# A nanobody against a Rhizobium DUF982 protein

The starting design is a nanobody that sits against a mostly helical face of its target, a DUF982 domain-containing protein from Rhizobium. All structures here are generated by a model, and all effects on binding are predicted by evaluating them, not measured.

Target: MRSEARTPSLIHWSAPVHVRVGHGSSESIFGPEAAVEYLRYRWPARSNQHYLNAMRACTAAIDRSQSPDFARDAFIAACIEADMLA

Starting design: QVQLVESGGGLVQAGGSLRLSCAASGFTLDDYIDAWFRRAPGKEREFVAAIFGNTGATYYTDSVKGRFTISRDHAKNTVSLQMNSLRPEDTAVYYCARIDLGSSSSASPFKTYWGQGTRVTVSA

Predicted complex (target, then binder):
């Protein structure tokens, strides 16, 4: 009776990335979907090379065309570049 | 007691090369980054290069891309920065850092361990 349609599951990293925006408390980012939201709405400078690389890698990880581990690395590199790693 | 010790700095003419080394000891980290930062006189410390412990992925600031190479010798627990085609603007104190990416706890910010720095001077 039932056809198994594969619903995409949220991708979570094995360990979150802890970030701080401005002077607030640190926040935990658990996967590439949350990371893309942060990059899109919370990032101070959207033209830097590692910002662009992180957007690309995290978007590709959501689409399952890139490894979640490499997307996490790219996001961390963007955080280091922006001095947002908490 | 954890420790990071840089070596290999010195005076070199523009166009020359240097290789920096960072010896790490006493660490028991599962998930971490090794990185080089630098501080030029009168400037803030800036990111230079990073290598991720789990994936081996490398990242570079734009001004050093194609000239600098970060690498890790896992057996010797050392991280190196090969610096080619050096320019006077590369003059800085270079710091080795290890960033503990740590547990999944949201209450614990990342801990960064720093070496003492090694001076690189590039003369015109």
């Amino acid at each position: 009776m039932r056809s198994e349609a594969r619903t995409p599951s949220l991708i979570h990293w094995s360990a979150p990335v802890h970030v701080r925006v401005g002077h607030g408390s640190s926040e935990s980012i658990f996967g590439p979907e949350a990371a893309v939201e942060y990059l899109r709405y919370r990032w101070p400078a959207r033209s830097n090379q590692h910002y662009l690389n992180a957007m690309r890698a995290c978007t590709a990880a959501i689409d399952r065309s890139q490894s979640p581990d490499f997307a996490r690395d790219a996001f961390i590199a963007a955080c280091i570049e922006a001095d947002m790693l908490a | 007691q954890v420790q990071l010790v840089e070596s290999g700095g010195g005076l070199v003419q523009a166009g020359g090369s240097l290789r920096l080394s960072c010896a790490a000891s006493g660490f028991t980290l599962d998930d971490y980054i090794d990185a080089w930062f630098r501080r030029a006189p009168g400037k803030e410390r800036e990111f230079v290069a990073a290598i991720f412990g789990n994936t081996g992925a490398t990242y570079y600031t734009d001004s050093v891309k194609g000239r600098f190479t970060i690498s890790r010798d896992h057996a010797k627990n050392t991280v190196s920065l090969q610096m080619n085609s050096l320019r006077p603007e590369d003059t800085a104190v270079y710091y080795c850092a290890r960033i503990d990416l740590g547990s999944s706890s949201s209450a614990s910010p990342f801990k960064t361990y720093w070496g003492q720095g090694t001076r690189v001077t590039v003369s015109a």

Numbering runs sequentially along each chain, with no antibody scheme. The binder's Ile33, Phe52 and Leu101 gather around target Ile76, while its framework residues Phe37 and Phe47 cover target Ile80. On the same helix, target Arg72 forms a salt bridge with binder Asp31, and target Asp73 a hydrogen bond with binder Thr55. CDR3 reaches across to the target's His18 strand and its C-terminal Leu85 and Ala86.

Each round is compared with the parent, the best design up to that point.

## CDR2 and the middle of CDR3

Round 1 combines T55S+S106H and is favored by the calculation. In CDR2, Ser55 keeps the hydrogen bond to target Asp73 but gives up threonine's packing there. In CDR3, Ser106 only grazes the target, whereas His106 makes a backbone hydrogen bond to target Ser28. Binder Tyr59 loses some contact nearby. Neither substitution can be credited alone, and both pass into the new parent.

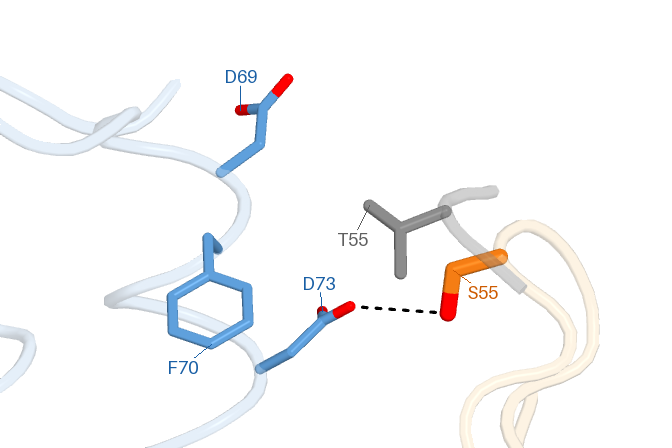
T55S beside target Asp69, Phe70 and Asp73, with the old side chain gray, the new one orange and target residues blue. Here and below, any dashes link polar atoms that lie close in one sampled model; some don't hold up in repeat predictions, and the text doesn't count them.

Round 2, A107S, is predicted to be tolerated, with no gain, so the parent stands. Neither alanine nor serine at this CDR3 position keeps in touch with the target, and the added hydroxyl apparently has no partner there.

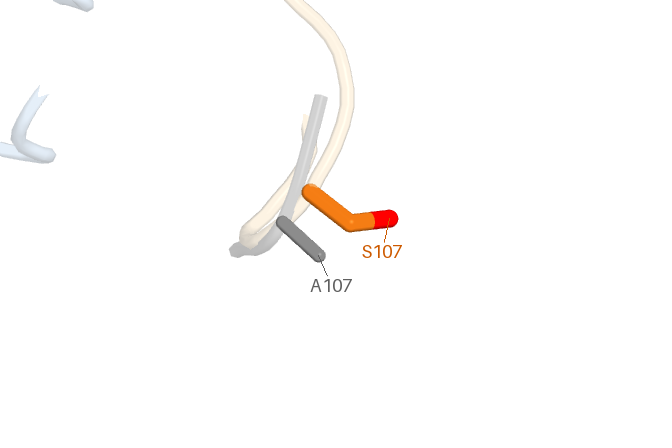
A107S, with no target residue near enough to be drawn.

In round 3, F52L gives a poorer predicted binder. Phe52 in CDR2 lies against target Asp73 and Ile76, but leucine reaches only Asp73, and binder Asp62 also loses its packing against target Gln49. Leucine is still hydrophobic, which suggests that the ring's reach or flat shape matters too.

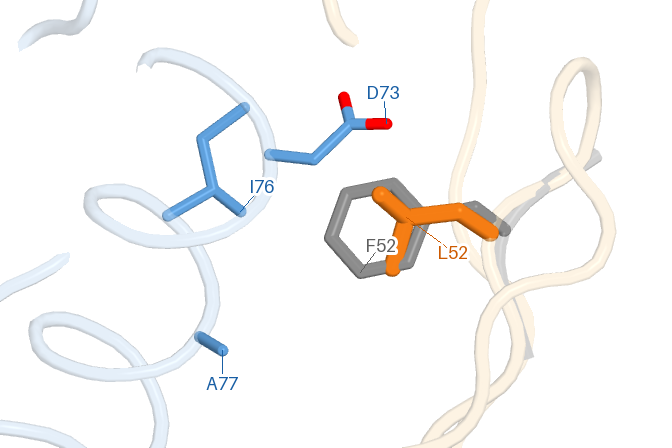
F52L with target Asp73, Ile76 and Ala77.

Round 4 tries S104T+S105L in CDR3, which ranks about level with the parent and is not kept. Both serines hydrogen-bond to target His18, Ser105 through a backbone contact. Afterwards Thr104 only brushes target Ala15, and Leu105 has no lasting contact. These bonds to the strand therefore seem dispensable.

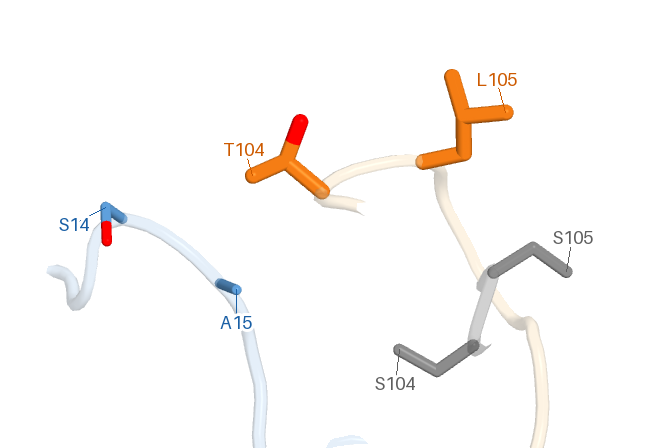
S104T+S105L near target Ser14 and Ala15, with the old binder superimposed on the new pose.

With P109G, round 5 makes little difference in silico, and proline stays. Pro109 in CDR3 rests on target Ala86, while glycine, lacking a side chain, merely skims that residue and His18. A hydrogen bond from binder Lys65 to target Gln49 also disappears, at no evident cost.

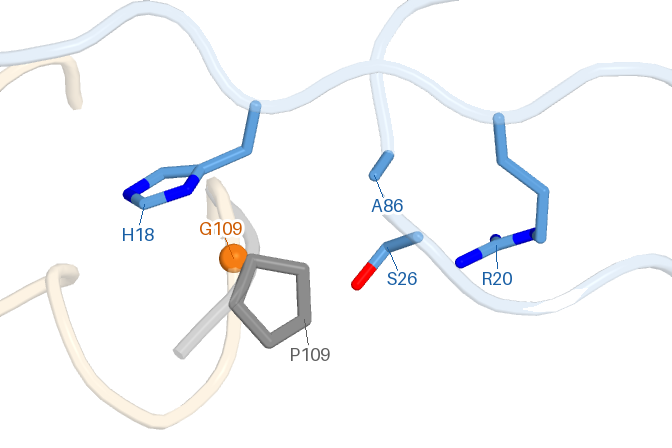
P109G with target His18, Arg20, Ser26 and Ala86.

## Around target Ile76 and the C-terminus

Round 6, L101W, is disfavored by the calculation. Leu101 in CDR3 sits against target Ile76, but with tryptophan the binder cannot be placed reliably. The bulky indole may not fit beside the helix, although there are no trustworthy new contacts to confirm this.

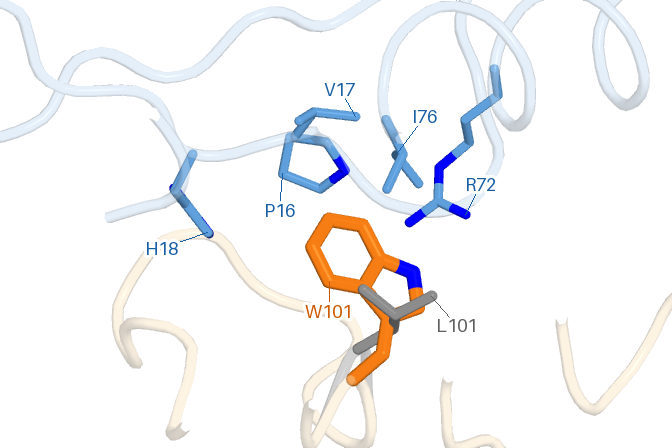
L101W with target His18, Arg72 and Ile76 among its neighbors.

Round 7 introduces I33F in CDR1 and underperforms in silico. The parent's Ile33 lightly touches target Ile76 and Ile80, and phenylalanine presses against both and Leu85 as well. However, binder Ile99 loses its packing with target Ile80 and Leu85, and binder Asp62 comes near the similarly charged target Glu81. Binder Leu101 does gain a backbone hydrogen bond to target Arg72. The ring plausibly wins its own contacts by displacing a neighbor.

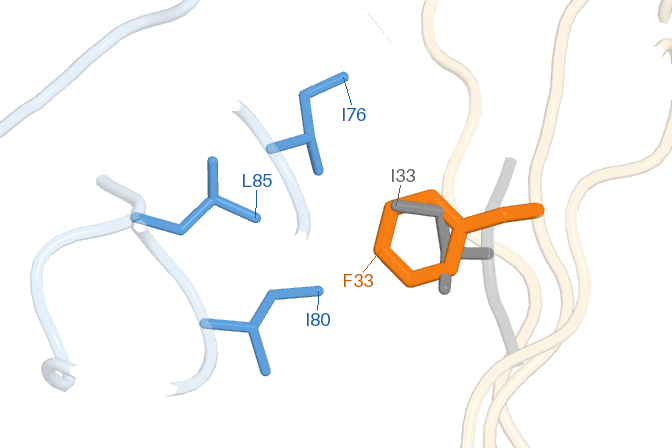
I33F with target Ile76, Ile80 and Leu85.

Round 8 introduces F110S in CDR3 and outperforms in silico, becoming the parent. Phe110 lies across target Val17, His18 and Leu85, with a backbone-to-backbone hydrogen bond to Ala86. Serine gives up the packing, keeps that bond and adds another to the Ala86 backbone. A small polar group may suit this end of the target chain better than a large nonpolar ring.

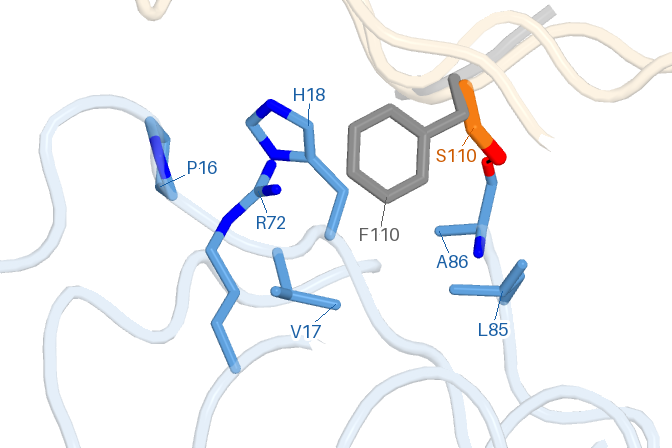
F110S with target Val17, His18, Leu85 and Ala86 among its neighbors.

## The helix face from target Asp73 to Ile80

In round 9, S55E+S108Q is predicted to be severely damaging. Ser55 hydrogen-bonds to target Asp73, whereas Glu55 loses that bond and only grazes target Asp69. In CDR3, position 108 keeps its backbone hydrogen bond to target His18, and binder Phe52 gains contact with target Ala77. A carboxylate beside two aspartates is the likelier culprit, though the substitutions are not tested separately.

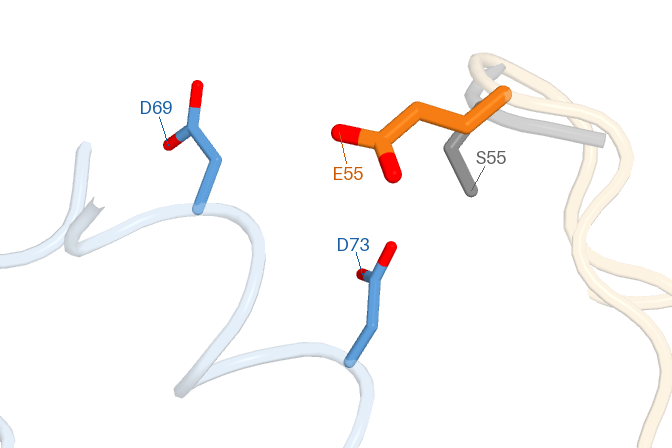
S55E with target Asp69 and Asp73.

Round 10, F52T, ranks far worse. The phenyl ring spans target Asp73 and Ile76, while the threonine variant yields no dependable binding arrangement. A short, branched side chain probably cannot cover the same stretch of helix.

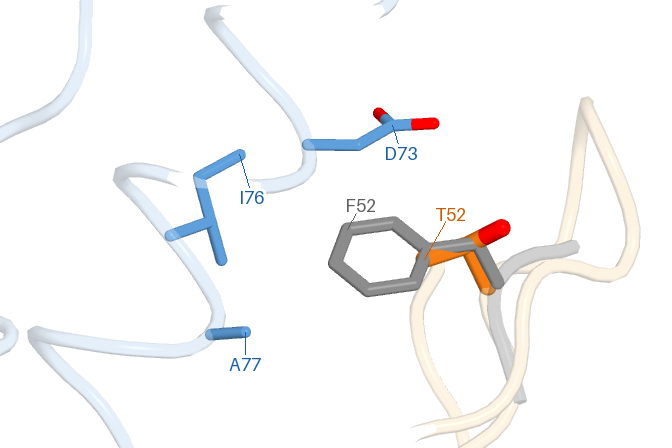
F52T superimposed on the parent's pose, near target Asp73, Ile76 and Ala77.

Round 11, I33V, gives a better predicted binder and is carried forward. Isoleucine and valine both pack against target Ile80, so the contacts do not explain the gain. Together with round 7, the result suggests that space is limited at this CDR1 position and a compact hydrophobic residue fits more easily.

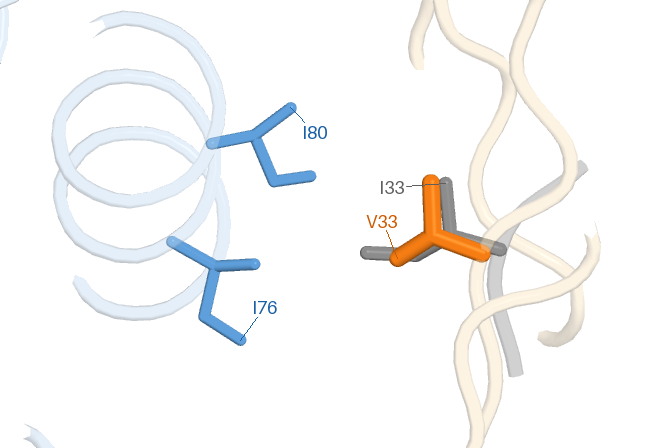
I33V with target Ile76 and Ile80.

In round 12, the calculation strongly disfavors F52K. The parent's ring contacts target Asp73 and Ile76, but the lysine variant's placement is too uncertain to interpret. Lysine could in principle pair with the aspartate, yet a flexible, charged chain is probably a poor cover for the isoleucine.

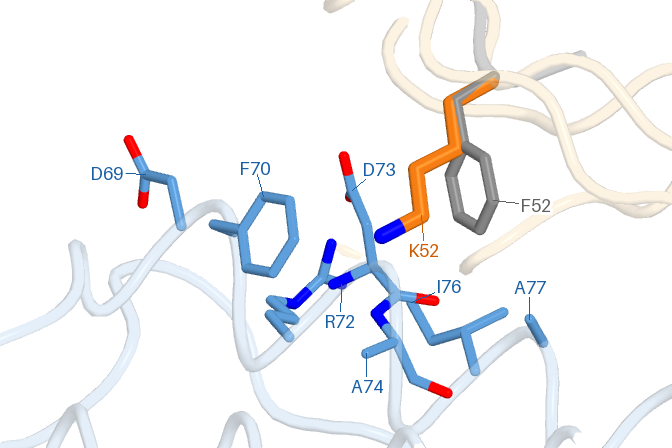
F52K superimposed on the parent's pose, with nearby target residues including Asp69, Arg72, Asp73 and Ile76.

Round 13 pairs S55R+Y59R in CDR2 and produces a much poorer predicted binder. In the parent, Ser55 bonds to target Asp73, while Tyr59 lies against target His50, Ala74 and Ala77 and hydrogen-bonds to the Ala74 backbone. With the arginines, no convincing complex emerges. Two long cationic chains may be hard to accommodate despite the nearby acids, but the blame cannot be assigned to either.

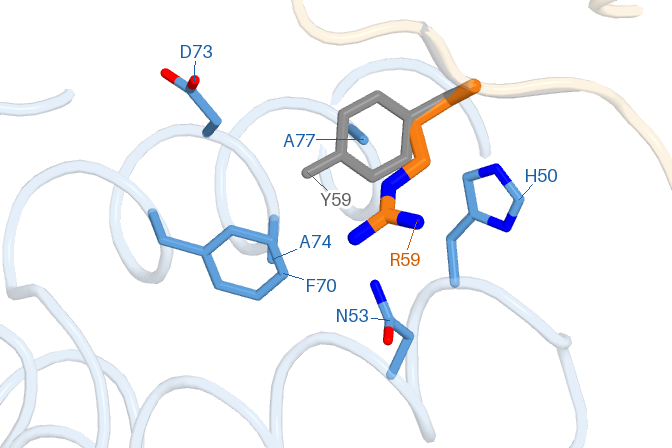
Y59R superimposed on the parent's pose, with nearby target residues including His50, Asp73, Ala74 and Ala77.

Round 14, L101Y, underperforms by a wide margin in silico. Tyrosine keeps leucine's contact with target Ile76 and adds one with Arg72, so the contacts alone do not account for the drop. Since tryptophan also ranks worse here, this CDR3 position appears unsuited to large aromatic side chains.

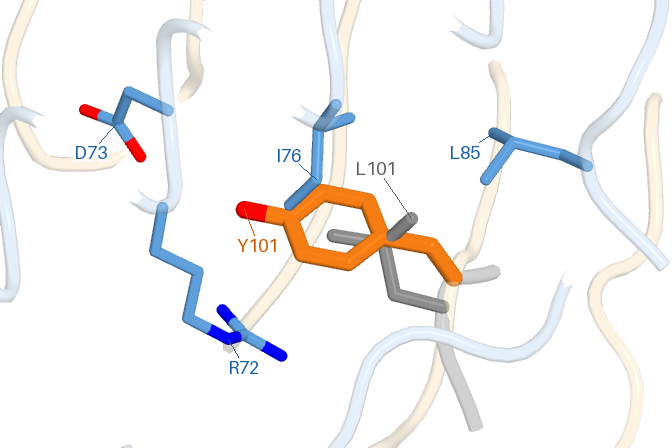
L101Y with target Arg72, Asp73, Ile76 and Leu85.

In round 15, F52N is predicted to be highly damaging. Asparagine makes a hydrogen bond to target Asp73 but loses the ring's packing against that residue and Ile76. As with leucine, threonine and lysine, the likely problem is inadequate nonpolar coverage of the helix, which the new bond does not offset.

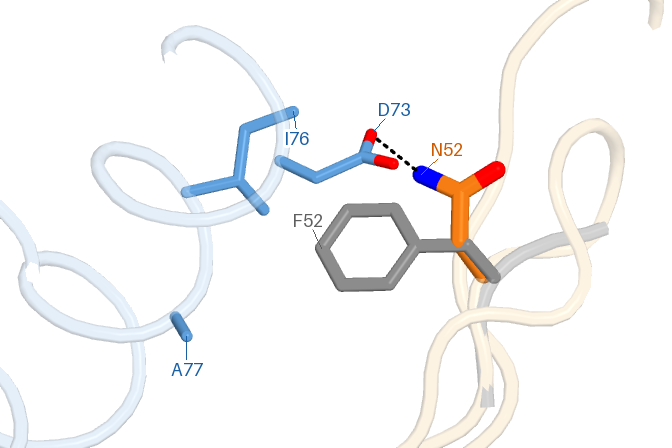
F52N with target Asp73, Ile76 and Ala77.

## Beside target His50

Round 16, Y59T, ranks about the same as the parent, which is retained. Threonine trades tyrosine's contacts with target His50, Ala74 and Ala77 for a hydrogen bond to His50, and binder Tyr60 loses its backbone bond to that histidine. The new bond may compensate, or this ring may simply matter less than its contacts suggest.

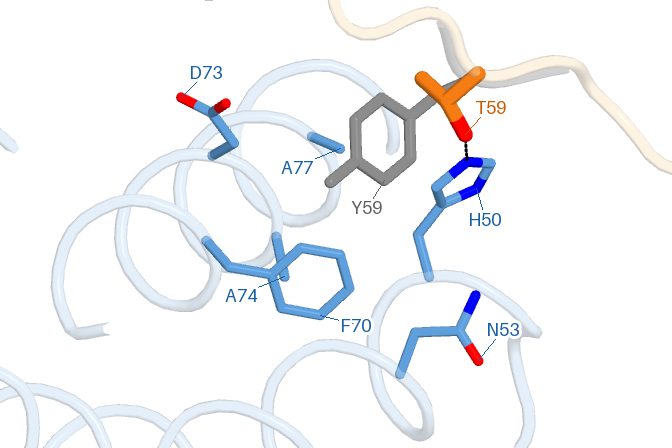
Y59T with nearby target residues including His50, Asn53, Ala74 and Ala77.

## The whole interface

The best design in the series carries I33V+T55S+S106H+F110S. It ranks far better than the start in the calculation, and its predicted interface is moderately confident.

Final design: QVQLVESGGGLVQAGGSLRLSCAASGFTLDDYVDAWFRRAPGKEREFVAAIFGNSGATYYTDSVKGRFTISRDHAKNTVSLQMNSLRPEDTAVYYCARIDLGSSSHASPSKTYWGQGTRVTVSA

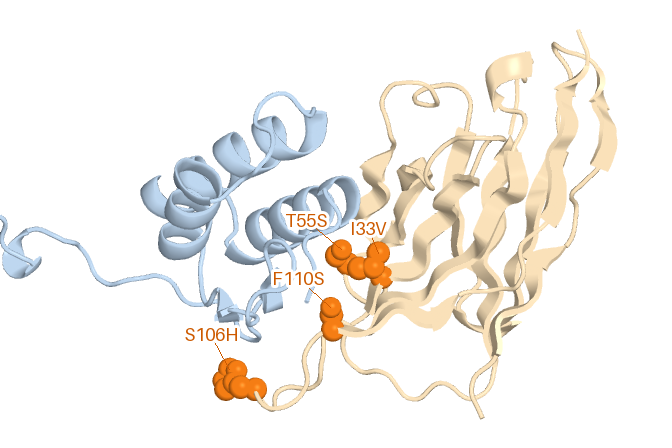
The final complex, with the target pale blue, the binder pale orange and the side chains that differ from the start as orange spheres.

The predictions favor a binder that covers target Ile76 and Ile80 with hydrophobic side chains of well-matched size. On the binder, this means phenylalanine at 52, where every replacement tried ranks worse, leucine at 101 and a compact valine at 33. Binder Phe37, Phe47 and Ile99 complete that patch, and Asp31 pairs with target Arg72, although none of these is varied.

Around this core, the predictions favor small hydrogen-bonding residues: serine at binder position 110 for the target's Ala86 backbone and, on evidence from paired substitutions only, serine at 55 for target Asp73. Binder His106 accompanies Ser55, with its own contribution unresolved. Binder positions 59, 104, 105, 107 and 109 tolerate the substitutions tried.

The calculation argues against aromatic bulk at binder positions 33 and 101, smaller or charged residues at 52, and probably long charged side chains at 55. Extra contacts at one residue do not by themselves make a better predicted binder for this target.